The target was the Gp49 family protein from Pasteurella.

Target sequence: MKNYLTKEYLESLVVKTEYHRLTQSLTVCVLTLKNGFEVLGQSAVADPNNYNQEIGENIAYEDAFGKIWQLEGYFLKTKISKNQ

Starting minibinder sequence: MKSLEIILRILRKLRRQFRRQSDPPVRAWLKEQIREFIKFATRYVNGSKEAREIRRRVRRRIRELRELIAA

The two are predicted to dock like this:
């Protein structure tokens, strides 16, 4: 077992991805993980003229994915501390 | 589908997820996510032109969730 996280591993935890465009400048991403956790990401742009569906989805996804890194990092650190 | 209904569904998901967690660092992680979304949802509902009834339901759920994470 690895004592570090990879993007590929974290991507493997995601079983469902939802996008909701709530305004011209706001998209929410909901990532559902294998264990049932739901992680939210949001995008917002000051100027709606610089916003399209692809940009909003990418930003919201990356925001949500960053939260998965935080959570899984905590779990890994906890596991390592138990093995010491 | 109306944006407030989407927001209402997300608020329900966040509440359920928070209530199921007992590990303090995971609860803190969830509180941060909830605070961020509540801030957005409050601003959105206050500027929304959607029906008064769905706006009231959203405001009620925001209040309940804010109280839950403050405890």
């Amino acid at each position: 077992m690895k004592n570090y996280l990879t993007k590929e591993y974290l991507e493997s935890l995601v079983v469902k991805t939802e996008y909701h465009r709530l305004t011209q400048s706001l998209t929410v991403c909901v990532l559902t993980l294998k264990n049932g956790f739901e992680v939210l990401g949001q995008s917002a742009v000051a100027d709606p003229n610089n916003y399209n569906q692809e940009i909003g989805e990418n930003i919201a996804y990356e925001d949500a994915f960053g939260k998965i890194w935080q959570l899984e990092g905590y779990f890994l650190k906890t596991k390592i501390s138990k093995n010491q | 589908m109306k944006s407030l209904e989407i927001i209402l569904r997300i608020l329900r998901k966040l509440r359920r997820q928070f209530r199921r967690q007992s590990d303090p660092p995971v609860r803190a992680w969830l509180k941060e996510q909830i605070r961020e979304f509540i801030k957005f949802a409050t601003r959105y509902v206050n500027g929304s032109k959607e029906a008064r009834e769905i706006r009231r339901r959203v405001r009620r759920r925001i209040r309940e969730l804010r109280e839950l994470i403050a405890a």

All structures and binding outcomes described here were computed predictions, not experimental measurements.

The first mutant carried Asp23Phe, and its affinity was expected to fall below that of the starting design. Asp23, in the loop between the binder's first two helices, had rested against target Tyr74 and formed a hydrogen bond with it. Phenylalanine cannot make that bond, a plausible cause of the loss, although the mutant could not be placed reliably on the target. The starting design remained the template, the best design so far and the basis for further edits.

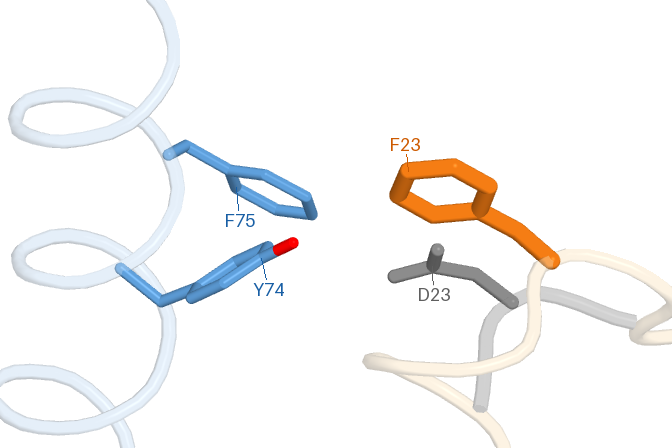
Asp23Phe is shown with target Tyr74 and Phe75, with the old side chain in gray, the new one in orange and target residues in blue. Dashes in these pictures mark polar contacts in a single prediction; some don't hold up in repeat predictions, and the text doesn't count them.

The combination of Ile7Met, Gln17Lys, Phe37His and Tyr44Phe sent predicted affinity sharply down. In helix 1, Ile7 had touched target Leu22, while Gln17 had lain against target Phe37 and Glu38 and bonded to the latter's backbone. In helix 2, binder Phe37 and Tyr44 had met target Leu40 and Thr23, respectively. No dependable bound structure emerged, and no single edit could be blamed.

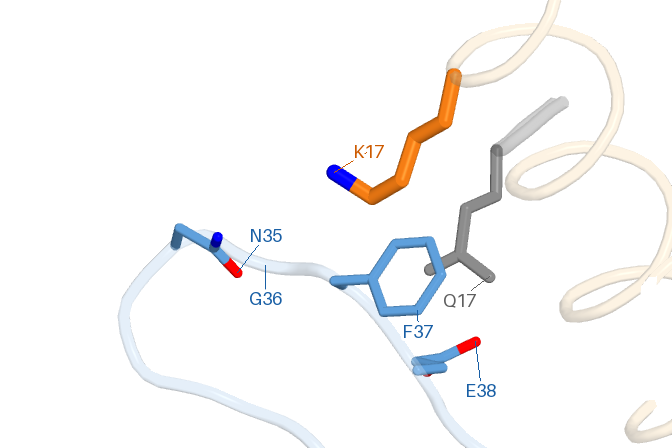
Gln17Lys is shown with target Asn35, Gly36, Phe37 and Glu38.

With Phe40Leu, the binder was predicted to grip the target better. The phenylalanine in helix 2 had contacted target Leu22 and Leu26, whereas leucine lay against Leu26 and Gln42, and binder Tyr44 gained a contact with target Leu22. A smaller side chain may have let the helix settle more comfortably on the target's strands. This mutant became the template.

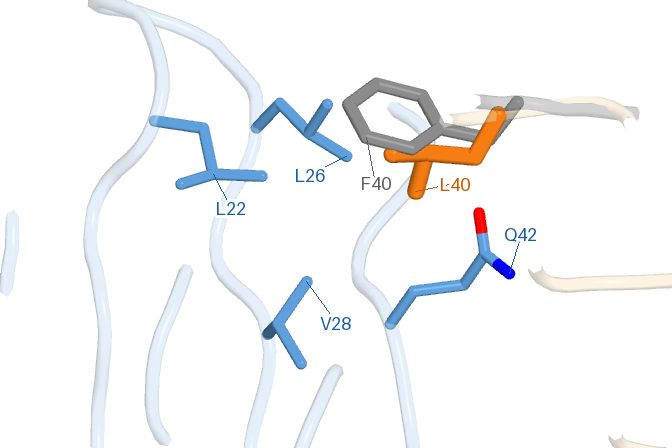
Phe40Leu is shown with target Leu22, Leu26, Val28 and Gln42.

Relative to the template, Gln21Glu made the modelled interaction neither stronger nor weaker. The loop glutamine had leaned on target Phe37, which the similarly sized but charged glutamate only grazed. That contact seemed to contribute little, and the edit was not kept.

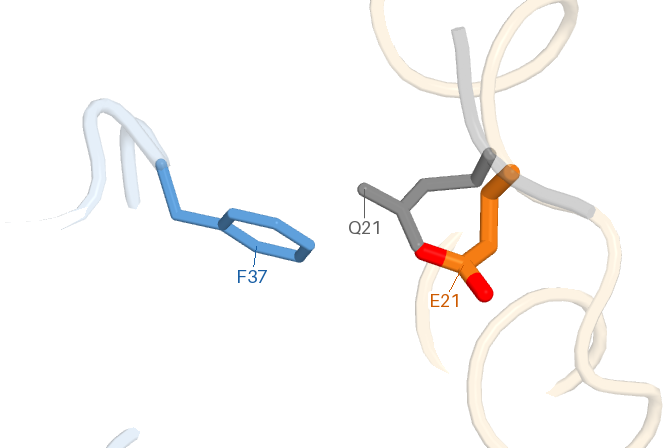
Gln21Glu is shown with target Phe37.

Following Pro25Trp, affinity was expected to increase. Proline, near the start of helix 2, had reached only target Tyr74, but tryptophan spread across Gln70, Leu71 and Tyr74. Its broad indole ring probably covered more of this helical surface than the compact proline could. The edit joined Phe40Leu in the template.

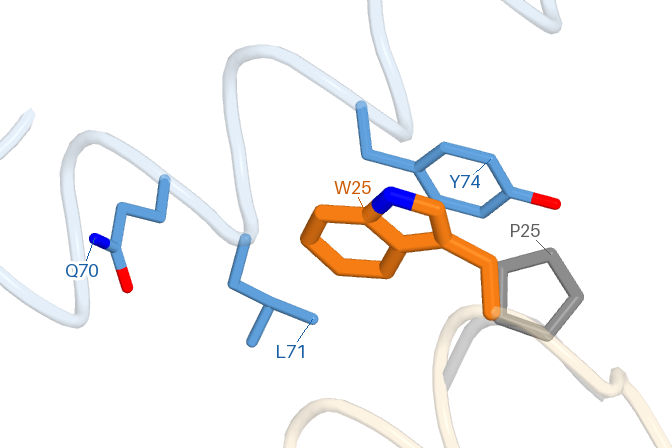
Pro25Trp is shown with target Gln70, Leu71 and Tyr74.

For Tyr44Asp, predicted affinity went down. The tyrosine in helix 2 had covered target Leu22 and Thr23, and aspartate retained only Thr23, although binder Ser3 now leaned against target Leu22. Placing a charged group that prefers water beside this largely nonpolar patch may have been costly. The template kept its tyrosine.

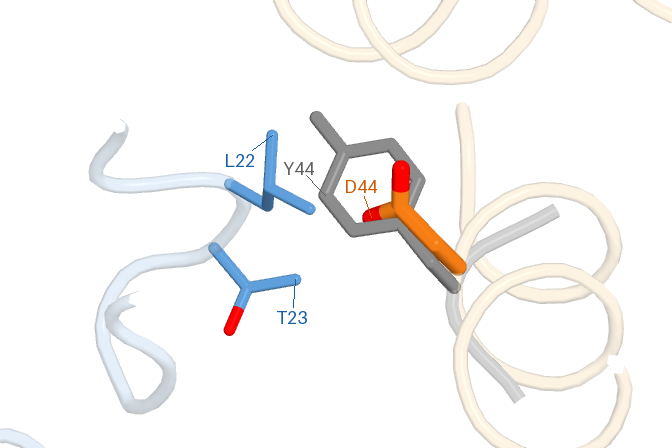
Tyr44Asp is shown with target Leu22 and Thr23.

With Trp29Phe, the binder's computed grip was about the same. Tryptophan in helix 2 had contacted target Phe37, Val39, Lys67 and Leu71 and donated a hydrogen bond to the Lys67 backbone. Phenylalanine kept only the packing against Lys67 and Leu71. Elsewhere, binder Arg9 gained polar bonds to target Glu18 and His20, and binder Leu30 reached target Phe37, while binder Ile10 and Gln33 parted from target Leu40 and Lys67, respectively. Gains and losses may have balanced, and the template was unchanged.

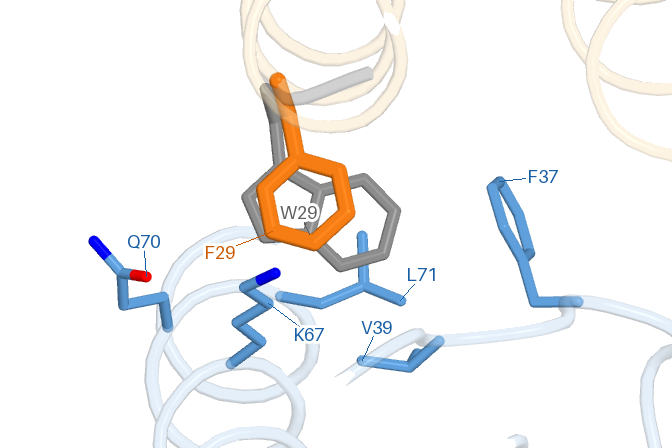
Trp29Phe is shown with target Phe37, Val39, Lys67, Gln70 and Leu71.

Compared with the template, Leu14Met neither strengthened nor weakened the predicted interaction. Both side chains reached from helix 1 to target Leu40, although binder Gln17 lost its packing against target Glu38 in the mutant. One medium-sized hydrophobic residue apparently served as well as the other, and leucine stayed.

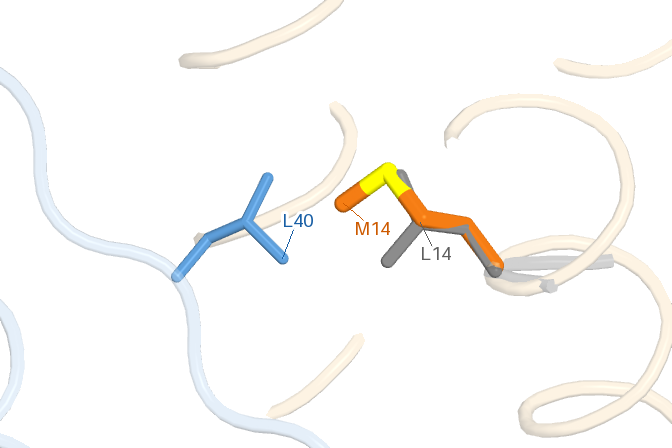
Leu14Met is shown with target Leu40.

When Ile6Thr, Gln17Tyr, Trp29Met and Glu36Leu were made together, affinity was expected to drop steeply. In the template, Ile6 had touched target His20, Gln17 had bonded to the backbone of target Glu38, Trp29 had spanned a target strand and helix, and Glu36 had formed a salt bridge with target Lys67. The mutant had no reliable placement, so the cause remained unresolved and the edits were set aside. Both steep losses so far involved replacing Gln17, which suggested, without establishing, that it mattered.

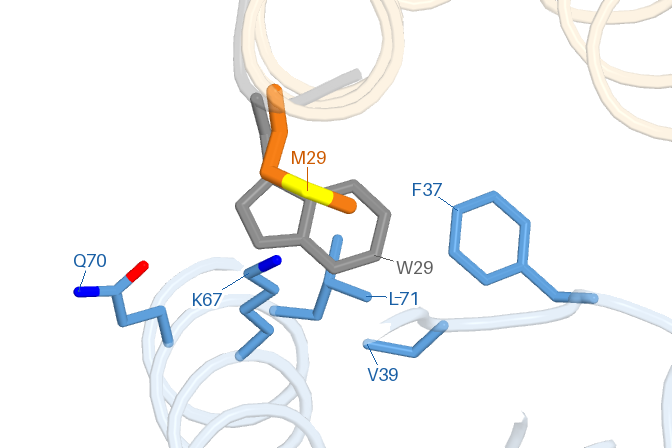
Trp29Met is shown with target Phe37, Val39, Lys67, Gln70 and Leu71.

The combination of Ile6Thr, Lys13Arg, Trp29Phe and Tyr44Val sent predicted affinity up. Thr6 touched target Leu22 as well as His20. Where Lys13 in helix 1 had paired only with target Glu38, arginine, with its broader charged group, bridged both Glu18 and Glu38. Phe29 held target Phe37, Lys67 and Leu71 but gave up Val39 and the backbone bond, and Val44 kept target Thr23 but not Leu22. Among other shifts, binder Ser3 settled against target Leu22, binder Leu30 met target Phe37, and binder Gln33 exchanged its contact with target Lys67 for a bond to the Glu38 backbone.

The second salt bridge was an attractive explanation, but no mutant isolated it. Only Trp29Phe had been examined alone, with no clear effect. All four edits entered the template, including Ile6Thr, which had also been part of the preceding mutant.

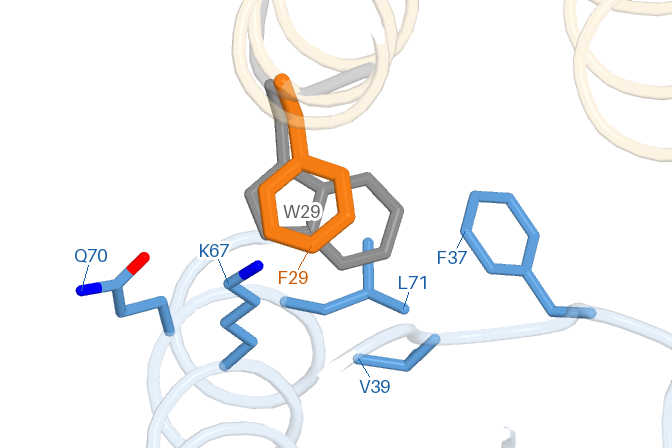
Trp29Phe is shown with target Phe37, Val39, Lys67, Gln70 and Leu71.

With Ile10Leu, the binder was predicted to hold the target about as well as before. Both isomers rested on target His20 from helix 1, so the branching of the side chain seemed unimportant here. Isoleucine was retained.

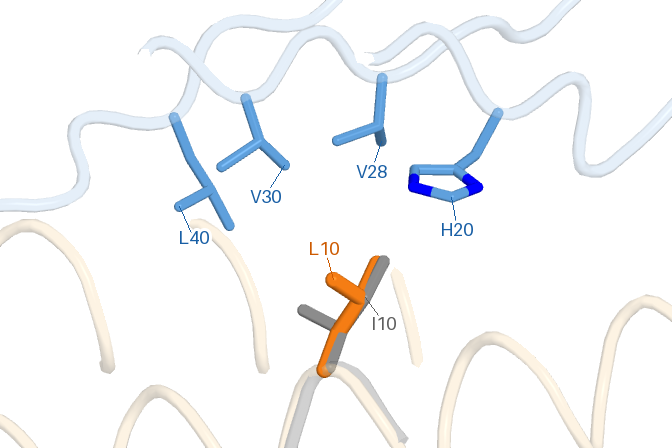
Ile10Leu is shown with target His20, Val28, Val30 and Leu40.

Relative to the template, Glu36Asn left the modelled interaction no stronger and no weaker. The salt bridge from helix 2 to target Lys67 disappeared, and the shorter, neutral asparagine merely brushed target Gln42 and Lys67. The bridge was probably worth little, as is common when water competes for an ion pair. The edit was not adopted.

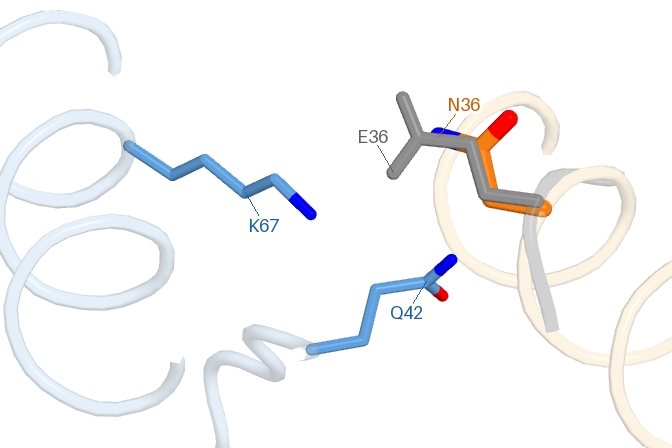
Glu36Asn is shown with target Gln42 and Lys67.

After Leu40His, affinity was expected to stay put. Binder Leu40 contacted target Leu26, Val28 and Gln42 in the current template, and histidine kept all but Val28. The position thus appeared to tolerate a small polar ring, but leucine remained in place.

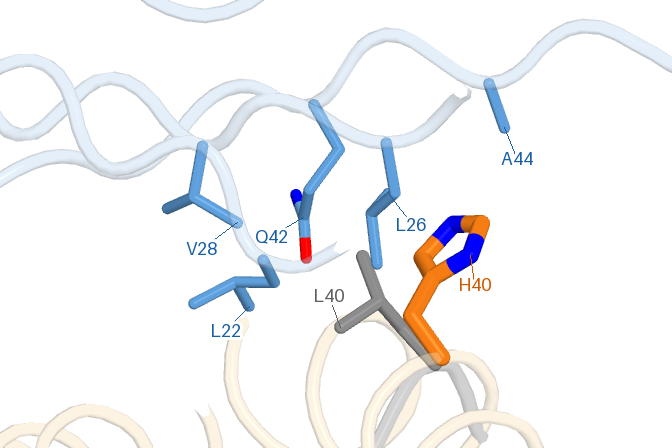
Leu40His is shown with target Leu22, Leu26, Val28, Gln42 and Ala44.

For Arg43Ala, predicted affinity was flat. The arginine in helix 2 had only skimmed target Ala44, and alanine made no lasting contact, consistent with a position at the margin of the interface. The edit was not carried forward.

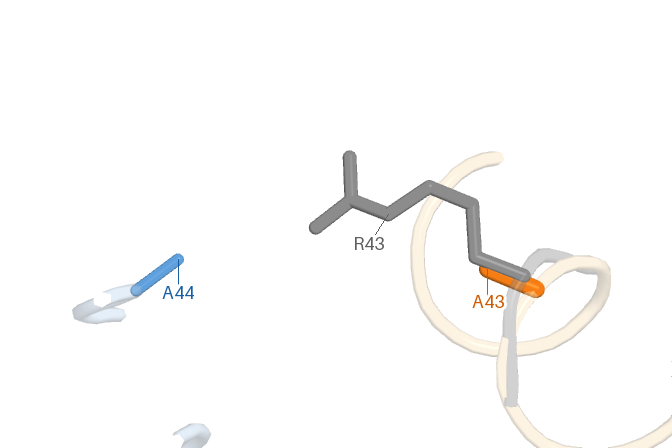
Arg43Ala is shown with target Ala44.

With Gln21Asp, Phe29Leu, Leu40Val and Val44Pro, the binder was predicted to grip the target less well. Position 21 still only grazed target Phe37. Leu29 lost the ring's contact with target Phe37 and scarcely reached Lys67, Gln70 and Leu71, Val40 lost target Val28, and Pro44 let go of target Thr23. New contacts from binder Glu36 to target Gln42 and from binder Phe37 to target Leu22 did not make up the difference. Poorer filling at position 29 and proline's tendency to disrupt helices were both plausible causes, though neither was isolated. The template stood.

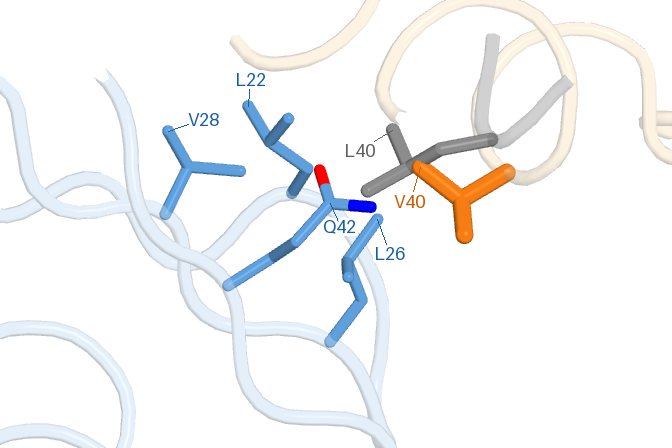
Leu40Val is shown with target Leu22, Leu26, Val28 and Gln42.

Compared with the template, Glu36Arg made the computed interaction neither tighter nor looser. Reversing the charge traded the salt bridge with target Lys67 for one with target Asp63, while leaving the arginine near the positive Lys67. With both charges nearby, this site seemed to have little preference among acidic, neutral and basic residues. Glutamate was kept.

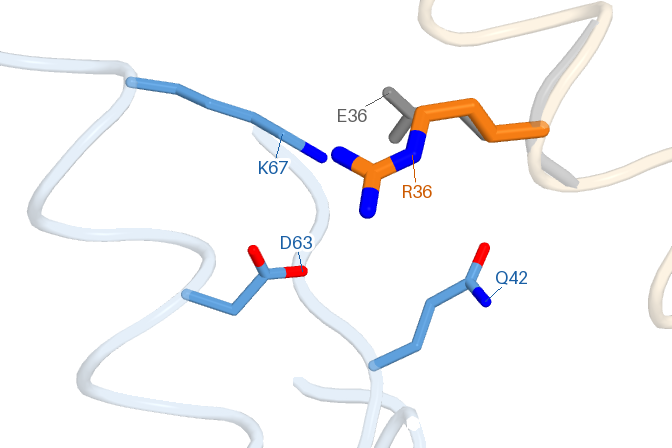
Glu36Arg is shown with target Gln42, Asp63 and Lys67.

With Leu40Val alone, affinity was expected to remain about level. Like histidine, valine kept target Leu26 and Gln42 and lost Val28, so that contact appeared dispensable. This edit by itself was therefore unlikely to explain the decline of the earlier mutant that contained it. The template was unchanged.

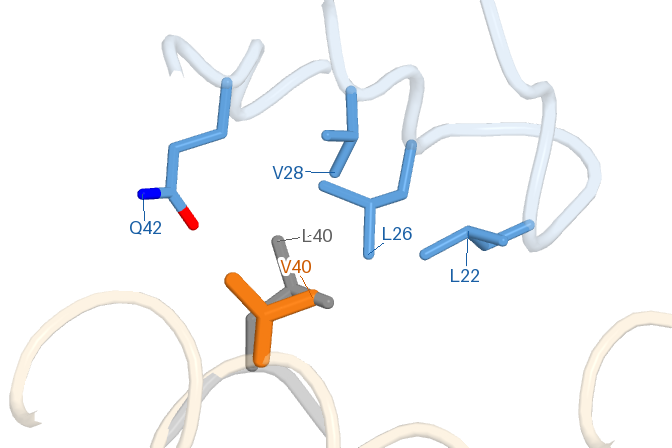
Leu40Val is shown with target Leu22, Leu26, Val28 and Gln42.

The best design overall carried Ile6Thr, Lys13Arg, Pro25Trp, Trp29Phe, Phe40Leu and Tyr44Val. It was predicted to bind far better than the starting design, and its interface was modelled with confidence.

Final sequence: MKSLETILRILRRLRRQFRRQSDPWVRAFLKEQIREFIKLATRVVNGSKEAREIRRRVRRRIRELRELIAA

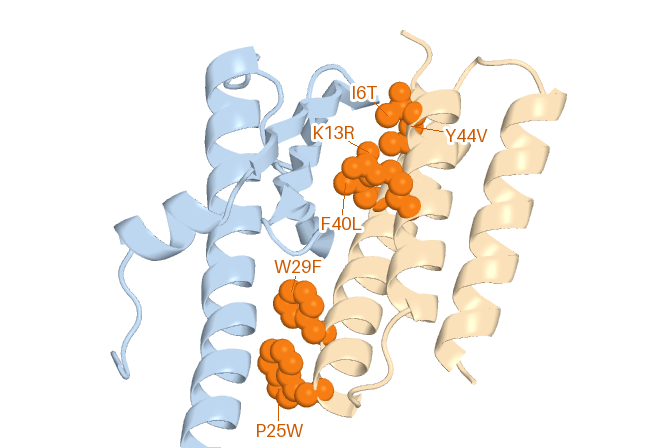
The whole final complex is shown with the target in pale blue, the binder in pale orange and the side chains that differ from the start as orange spheres.

Taken together, the predictions favored a binder that covered the hydrophobic surface formed by target Phe37, Leu71, Tyr74 and Phe75, using tryptophan at position 25 and an aromatic ring at 29, supported by Val26 and Leu30. At binder position 40, facing target Leu26 and Gln42, they favored a side chain smaller than phenylalanine, with leucine, histidine and valine performing alike. Target Leu40 was met by hydrophobic residues at binder positions 14 and 37, and target Leu22 by binder Ser3, Thr6 and Ile7.

The favored polar contacts ran from binder Asp23 to target Tyr74, from binder Gln17 and Gln33 to the strand backbone at target Glu38 and Leu40, and from binder Arg13 to target Glu18 and Glu38, although of these only Asp23 was edited alone. Binder positions 10 and 14 accepted similar hydrophobic residues, and 21, 36 and 43 accepted changes of charge. The predictions argued against phenylalanine at 23 and aspartate at 44. Less certainly, because the evidence came from combined edits, they also argued against replacing Gln17, removing the aromatic ring at 29 or placing proline at 44.